Nanobody design against an ArsR family regulator

The surface covered by this nanobody was mostly helical, with some loop and a little strand at its margins, and it mixed hydrophobic side chains with polar and charged ones. It belonged to an ArsR family transcriptional regulator from Methylobacteriaceae. All structures and outcomes described here came from computation, and none was measured by experiment.

Target sequence: MNDDAALSMLVALAQETRLAVLLTLLRHLPDGVSAGRLAEAVGCAPSTLSFHVQHLAGAGLVRSHRQAQSVVYFAVPDTVGGLTTFLTRECCQGRPESCGLPPVGRMTQGQGCS

Starting nanobody: QVQLQESGGGLVQAGGSLRLSCAASGRTSSLKIMGWFRQAPGKEREFVATVDWISGATVYADFVKGRFTLSRDNAKNMVYLQMNSLKPEDTAVYYCGAEVAPSGSGGLRSDVYWGQGTQVTVSS

Predicted structure:
């Protein structure tokens, strides 16, 4: 992940609704959340949700899938893992575990939760 | 509260060009993102292009493929969308959208505002 990609993701996440959207979608993985349920979960109008979700998608944090007449959104876990690694790879002189962070590599595999 | 006014839509033949304008007025002291979305009848509103108001960085939808150019005038709180090589599938209502942080906000709060839309029709 390069600096421009990481910066784009951080800018996209620097808004309360967009942060809530991403966290909601992460909790539902591997399933997605319909646009209607997502708008209700974060408490915003559908057009406002569309504004926010498109910014997250432009940053690579979210993807969509059309199911019949509705859109279903998914978090992209590899992108989130990549951002986490980006933020921590310089930590503790390249040894994140020496300061209580997970080892490098495990954070980039996208499978760390049970 | 912020008000957005689009202009520049109209009827144009395929291969033609249009320039859309959007002016933000009202409490615009903390514009964060401004840009364009579009909506064809029976379809969902889709992203076209936005600019980050602080950095000037622009993001375009893939379908743009270099045909549209977003520019801005910070002093006038305006964005422009130059649309070249127009195709019939570009026919839609084009909406200006803006994200504005409230004055005195130190956190992650922002509001999203929409314009009324301007019709763009591209005939074959």

Residues are numbered sequentially along each chain, not by an antibody scheme. At the start, the binder's CDR3 lay against target Ala14, Gln15, Glu16, Arg18, Thr48 and Phe51. CDR1 reached Ala14, Phe51 and His55, while the framework met Ser47, Ser50, Phe51, Gln54 and Val71. Every mutation was made in the binder, on the running best.

The first mutant combined D52Y in CDR2 with P102V in CDR3. Binder Asp52 only grazed target Val11, and Pro102 had no lasting contact. For this mutant, we expected binding to be stronger than the starting design's, and it became the running best. Tyr52 rested against target Val11 and His55, while Val102 stayed clear and binder Leu108 lost its packing with Gln15 and Glu16. The aromatic ring was the likelier source of the gain, although the mutations were not separated.

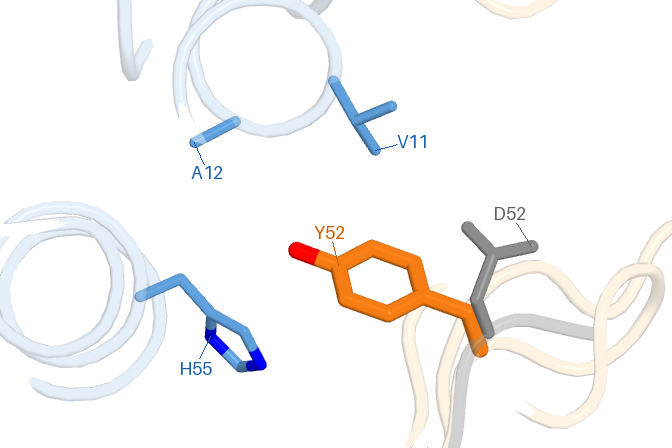
D52Y beside target Val11, Ala12 and His55, with the old side chain in gray, the new one in orange and the target's residues in blue. Here and below, any dashes link polar atoms that lie close in one sampled model; the discussion ignores those that don't recur across predictions.

A98M and E99Q came together in CDR3. Binder Ala98 brushed target Phe51, while Glu99 lay against that ring and formed a salt bridge with Arg18. The predicted effect on binding was strongly negative, and both were dropped. No reliable complex emerged. Glutamine lacks the charge for a salt bridge, but the bulkier methionine could also have been responsible.

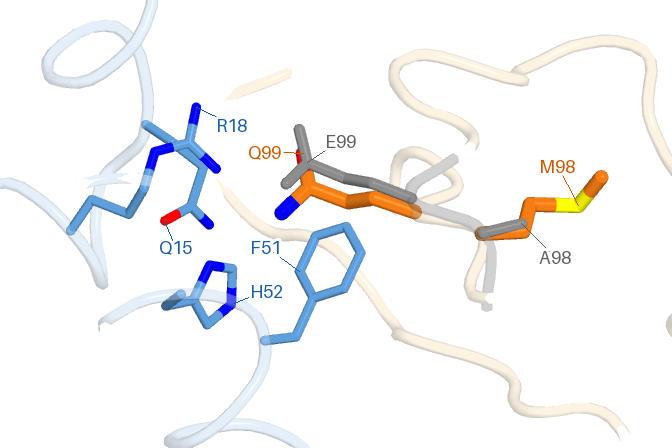
E99Q and A98M with target Gln15, Arg18, Phe51 and His52.

Y52A removed the binder ring that touched target Val11 and His55. Our model suggested that it hindered recognition of the target, so tyrosine stayed. Ala52 held no persistent contact, presumably because a methyl group could not reach either residue. This single mutation showed that the tyrosine side chain contributed in its own right.

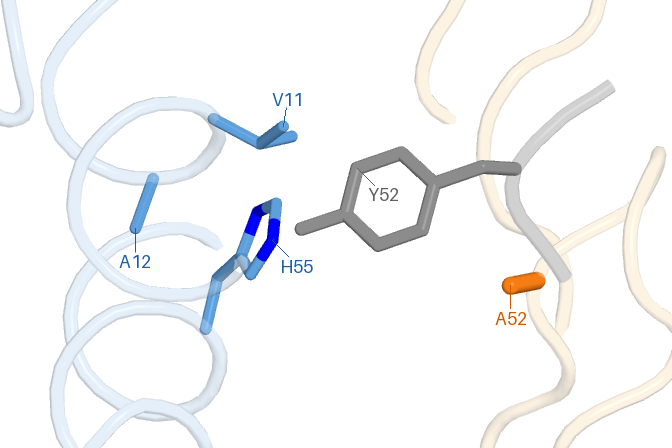
Y52A with target Val11, Ala12 and His55.

G97D added a side chain at the base of CDR3, where binder Gly97 had slight contact with target Phe51. Predicted binding suffered, and glycine was retained. Asp97 pressed against Phe51, and the interface rearranged. Binder Arg45 and Phe47 gained backbone hydrogen bonds to Gln54, and Val59 met Gly58, but Ile33 lost Phe51, Val112 lost Thr48 and Trp114 lost Ser47. A carboxylate against a hydrophobic ring probably disturbed more than the new contacts repaid.

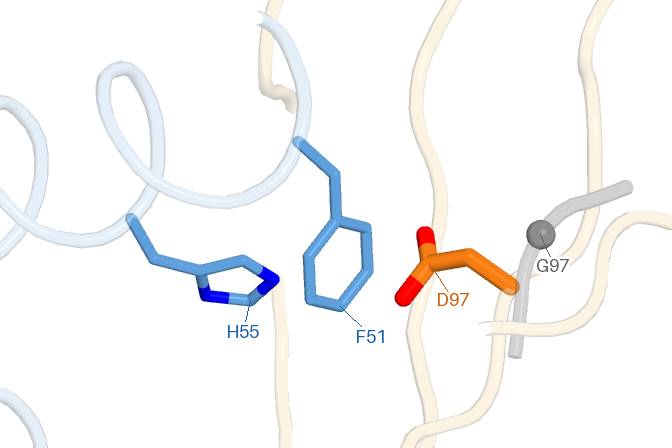
G97D with target Phe51 and His55.

L108I was paired with S110Y. Binder Leu108 shared a backbone-to-backbone hydrogen bond with target Glu16, and Ser110 hydrogen-bonded to Gln15. We expected this mutant to bind much more weakly than the running best, and it was set aside. It could not be placed dependably on the target. Either isoleucine's branching near the backbone or tyrosine's bulk might have dislodged this stretch of CDR3.

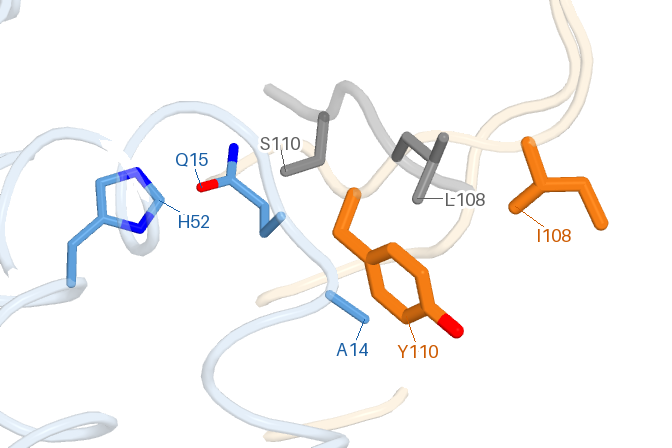
S110Y and L108I with target Ala14, Gln15 and His52.

L108D changed only the binder leucine whose backbone bonded to target Glu16. Its computed effect on binding was negative, and leucine remained. Asp108 kept the same bond, so the contacts did not explain the decline. A negative charge near Glu16 was one possible cause.

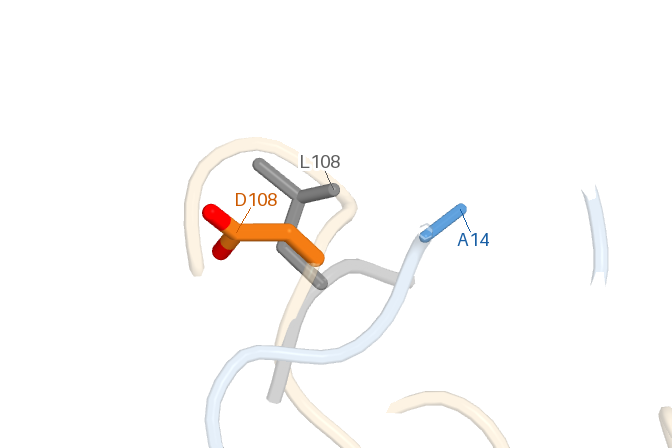
L108D with target Ala14.

S110Q lengthened the binder side chain that hydrogen-bonded to target Gln15. Our model suggested that it severely hindered recognition, and it was not kept. No trustworthy binding arrangement was found. Glutamine can form hydrogen bonds too, so polarity alone seemed insufficient. As with the tyrosine tried earlier, the site may have lacked room for more than a short side chain.

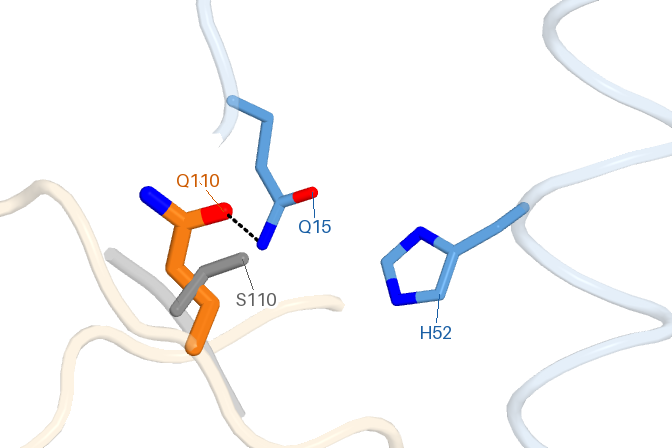
S110Q with target Gln15 and His52.

T50V and Y52D both altered CDR2. In the running best, binder Thr50 hydrogen-bonded to target His55, and Tyr52 spanned Val11 and His55. Binding was predicted to suffer, and neither mutation was carried forward. Val50 made no stable contact, and Asp52 touched only Val11. Valine resembles threonine in shape but has no hydroxyl, so the mutant gave up both a hydrogen bond and ring packing at His55, and either loss could have mattered.

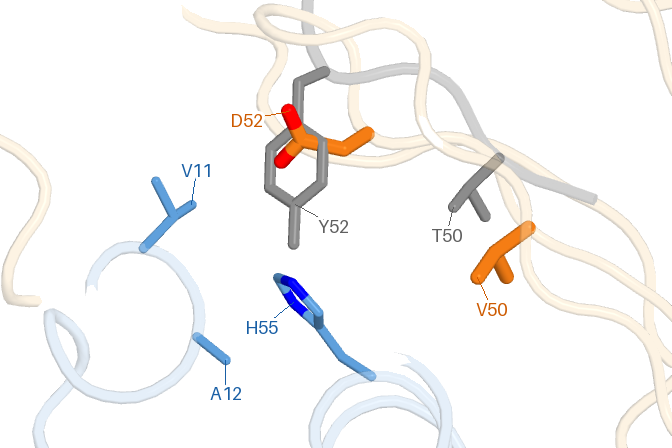
Y52D and T50V with target Val11, Ala12 and His55.

K32V replaced a CDR1 lysine that, in the running best, sat near the like charge of target Arg18. We expected weaker binding from this mutant, so lysine stayed. Val32 did not engage the target, and binder Val112 lost its contact with Thr48. Removing an apparent repulsion had not helped, perhaps because the lysine also supported the position of the neighboring loops.

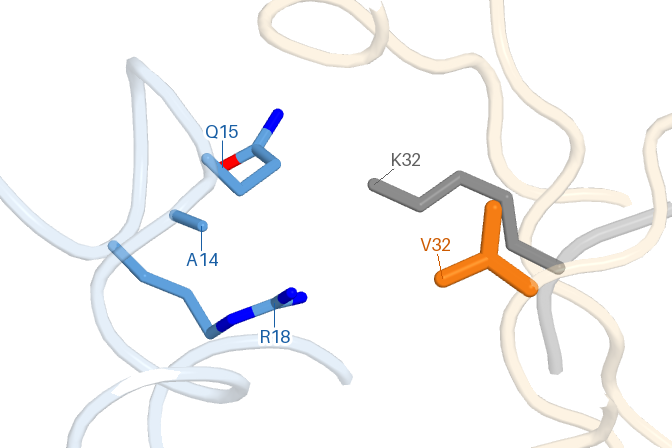
K32V with target Ala14, Gln15 and Arg18.

K32D reversed that charge near target Arg18, and R109T shortened the binder arginine that lay against Glu16. The modelled effect on binding was strongly negative, and the pair was discarded. The binder's placement became too uncertain to assign contacts. Aspartate might in principle have attracted Arg18, but no benefit appeared, and the damage could not be attributed to either mutation alone.

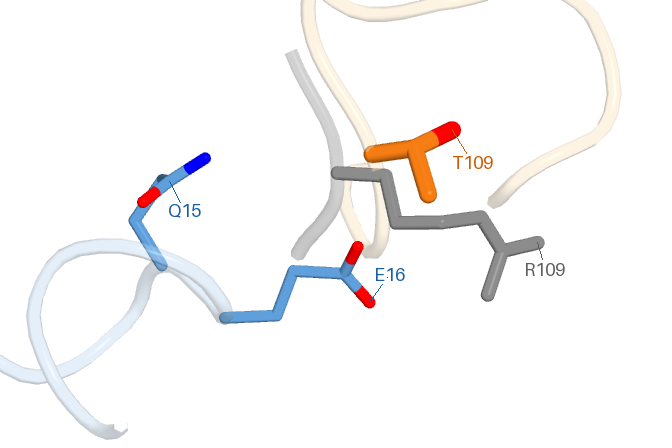
R109T with target Gln15 and Glu16, the mutant laid onto the earlier design's pose.

G97E and E99F moved an acidic side chain within CDR3. Binder Gly97 had skimmed target Phe51, while Glu99 touched Phe51 and paired with Arg18. Our model suggested greatly impaired recognition, leaving the running best unchanged. Again there was no credible complex. The mutant both removed the salt bridge and put an acid where aspartate had already fared poorly, so either could have contributed.

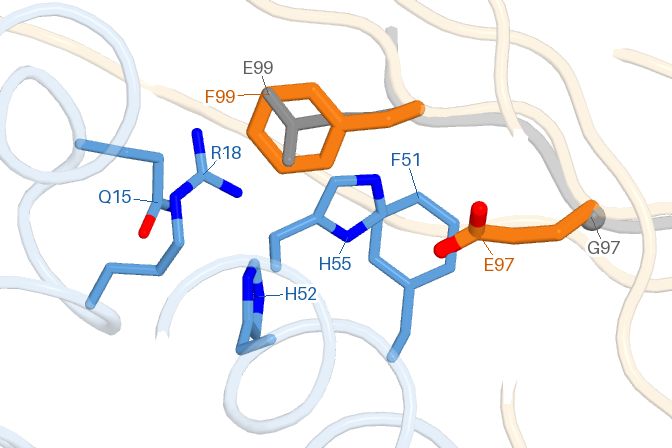
E99F and G97E with target Gln15, Arg18, Phe51, His52 and His55, the mutant laid onto the earlier design's pose.

Y52I was combined with R109S. Binder Tyr52 touched target Val11 and His55, and Arg109 leaned on Glu16. Predicted binding declined, and both original residues stayed. Ile52 reached Val11 but not His55, while Ser109 formed a hydrogen bond to Glu16. Hydrophobicity alone may not have replaced the reach of a ring, although losing a positive charge beside Glu16 was an equally plausible cost.

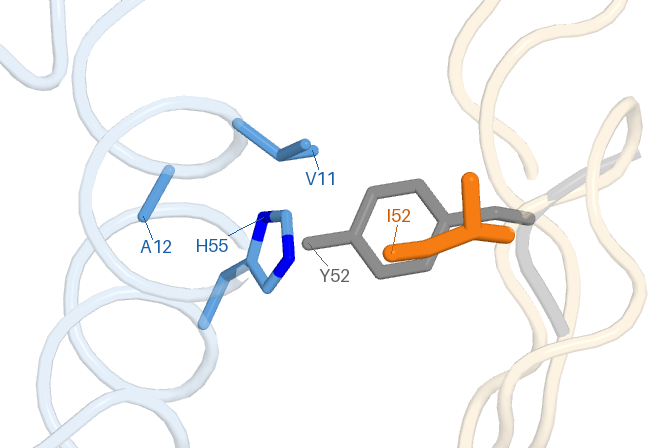
Y52I with target Val11, Ala12 and His55.

T50S removed a methyl group from the binder residue that hydrogen-bonded to target His55. We expected this mutant to bind more strongly than the running best, which it replaced. Ser50 kept the hydrogen bond and also settled against His55, and binder Phe37 gained contact with the target's own Ser50. Keeping the hydroxyl with less bulk probably allowed a closer fit.

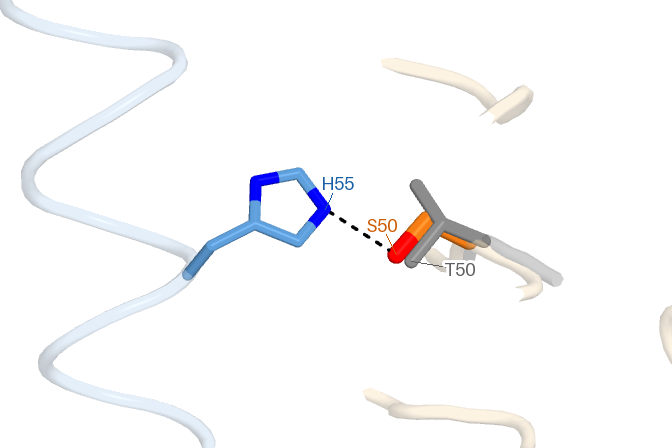
T50S with target His55.

Y52W and V59Q were then introduced in CDR2. Binder Tyr52 covered target Val11 and His55, whereas Val59 scarcely met Gly58. The predicted effect on binding was positive, and both were carried forward. Trp52 retained the tyrosine's partners and added Ala12, while Gln59 hydrogen-bonded to the backbone of Gln54. The broader ring suited the small hydrophobic residues and the amide suited an exposed backbone, but their separate shares were unknown.

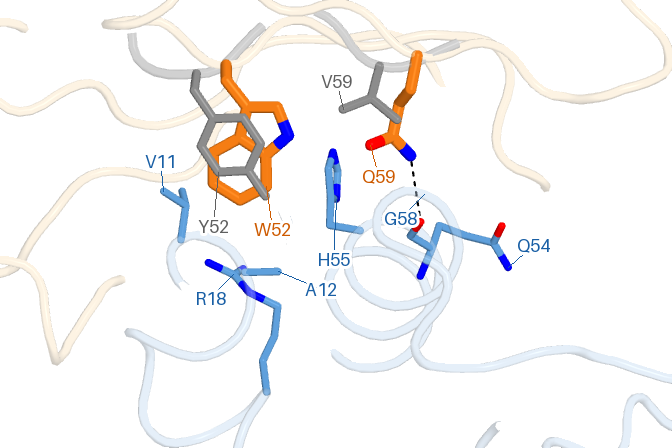
Y52W and V59Q with target Val11, Ala12, Arg18, Gln54, His55 and Gly58.

S50H and W52Y changed the binder serine that bonded to target His55 and the tryptophan lying across Val11, Ala12 and His55. Our model suggested that they sharply hindered recognition, and neither was adopted. His50 and Tyr52 each made only glancing contact with His55, and binder Gln59 lost its bond to Gln54. Tyrosine had fitted well beside serine or threonine, so the larger histidine may have pushed CDR2 away, though it was never tried alone.

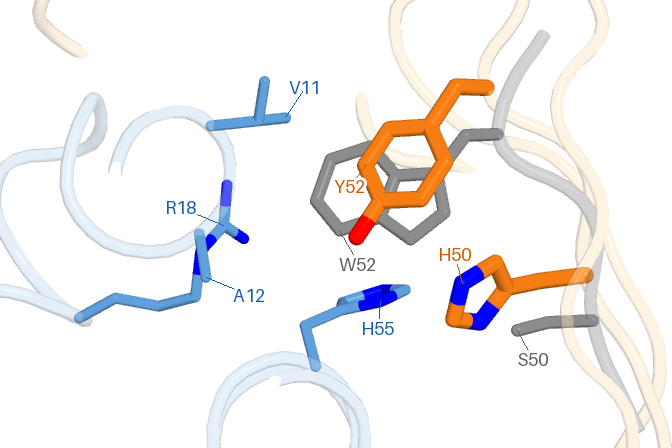
W52Y and S50H with target Val11, Ala12, Arg18 and His55.

I33P in CDR1 accompanied S110A in CDR3. Binder Ile33 sat against target Phe51 and His55, and Ser110 hydrogen-bonded to Gln15. Binding was predicted to suffer greatly, and the running best stood. Pro33 kept the isoleucine's partners, and Ala110 bonded to Gln15 through its backbone. Binder Lys32 also gained a bond to the Ala14 backbone, and Arg45 met Ser47. These contacts did not account for so large a drop, which might have reflected proline's backbone constraint or the missing hydroxyl.

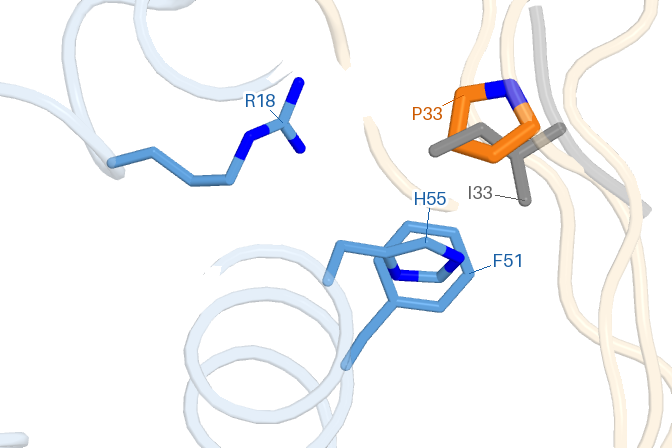
I33P with target Arg18, Phe51 and His55.

The best design overall was the Y52W and V59Q mutant, which differed from the start by T50S, D52W, V59Q and P102V. Its modelled interface was confident, and its predicted binding was far better than the starting nanobody's.

Final nanobody: QVQLQESGGGLVQAGGSLRLSCAASGRTSSLKIMGWFRQAPGKEREFVASVWWISGATQYADFVKGRFTLSRDNAKNMVYLQMNSLKPEDTAVYYCGAEVAVSGSGGLRSDVYWGQGTQVTVSS

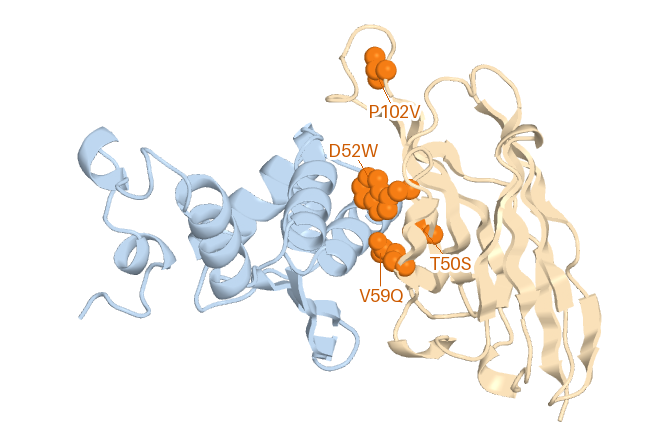
The whole final complex, with the target in pale blue, the binder in pale orange and the side chains that differ from the start as orange spheres.

The predictions favored a large aromatic side chain at binder position 52, spanning target Val11, Ala12 and His55, with a small hydroxyl-bearing residue at position 50 to bond to His55. Glutamine at position 59 added a bond to the Gln54 backbone, while Val102 had no demonstrated role. Target Phe51 was surrounded by binder Ile33, Phe37, Glu99, Val112 and Trp114, a largely hydrophobic cluster that fared best with glycine left at position 97.

On the polar side, the predictions favored keeping binder Glu99 opposite target Arg18, Ser110 at Gln15, and Leu108 and Arg109 along Glu16, although Glu99 and Arg109 were only changed alongside other residues. Lys32 was preferred despite its charge. The changes to avoid were acids at binder positions 97 and 108, small or nonaromatic residues at 52, longer side chains at 110 and, less certainly, bulk at 50 and proline at 33.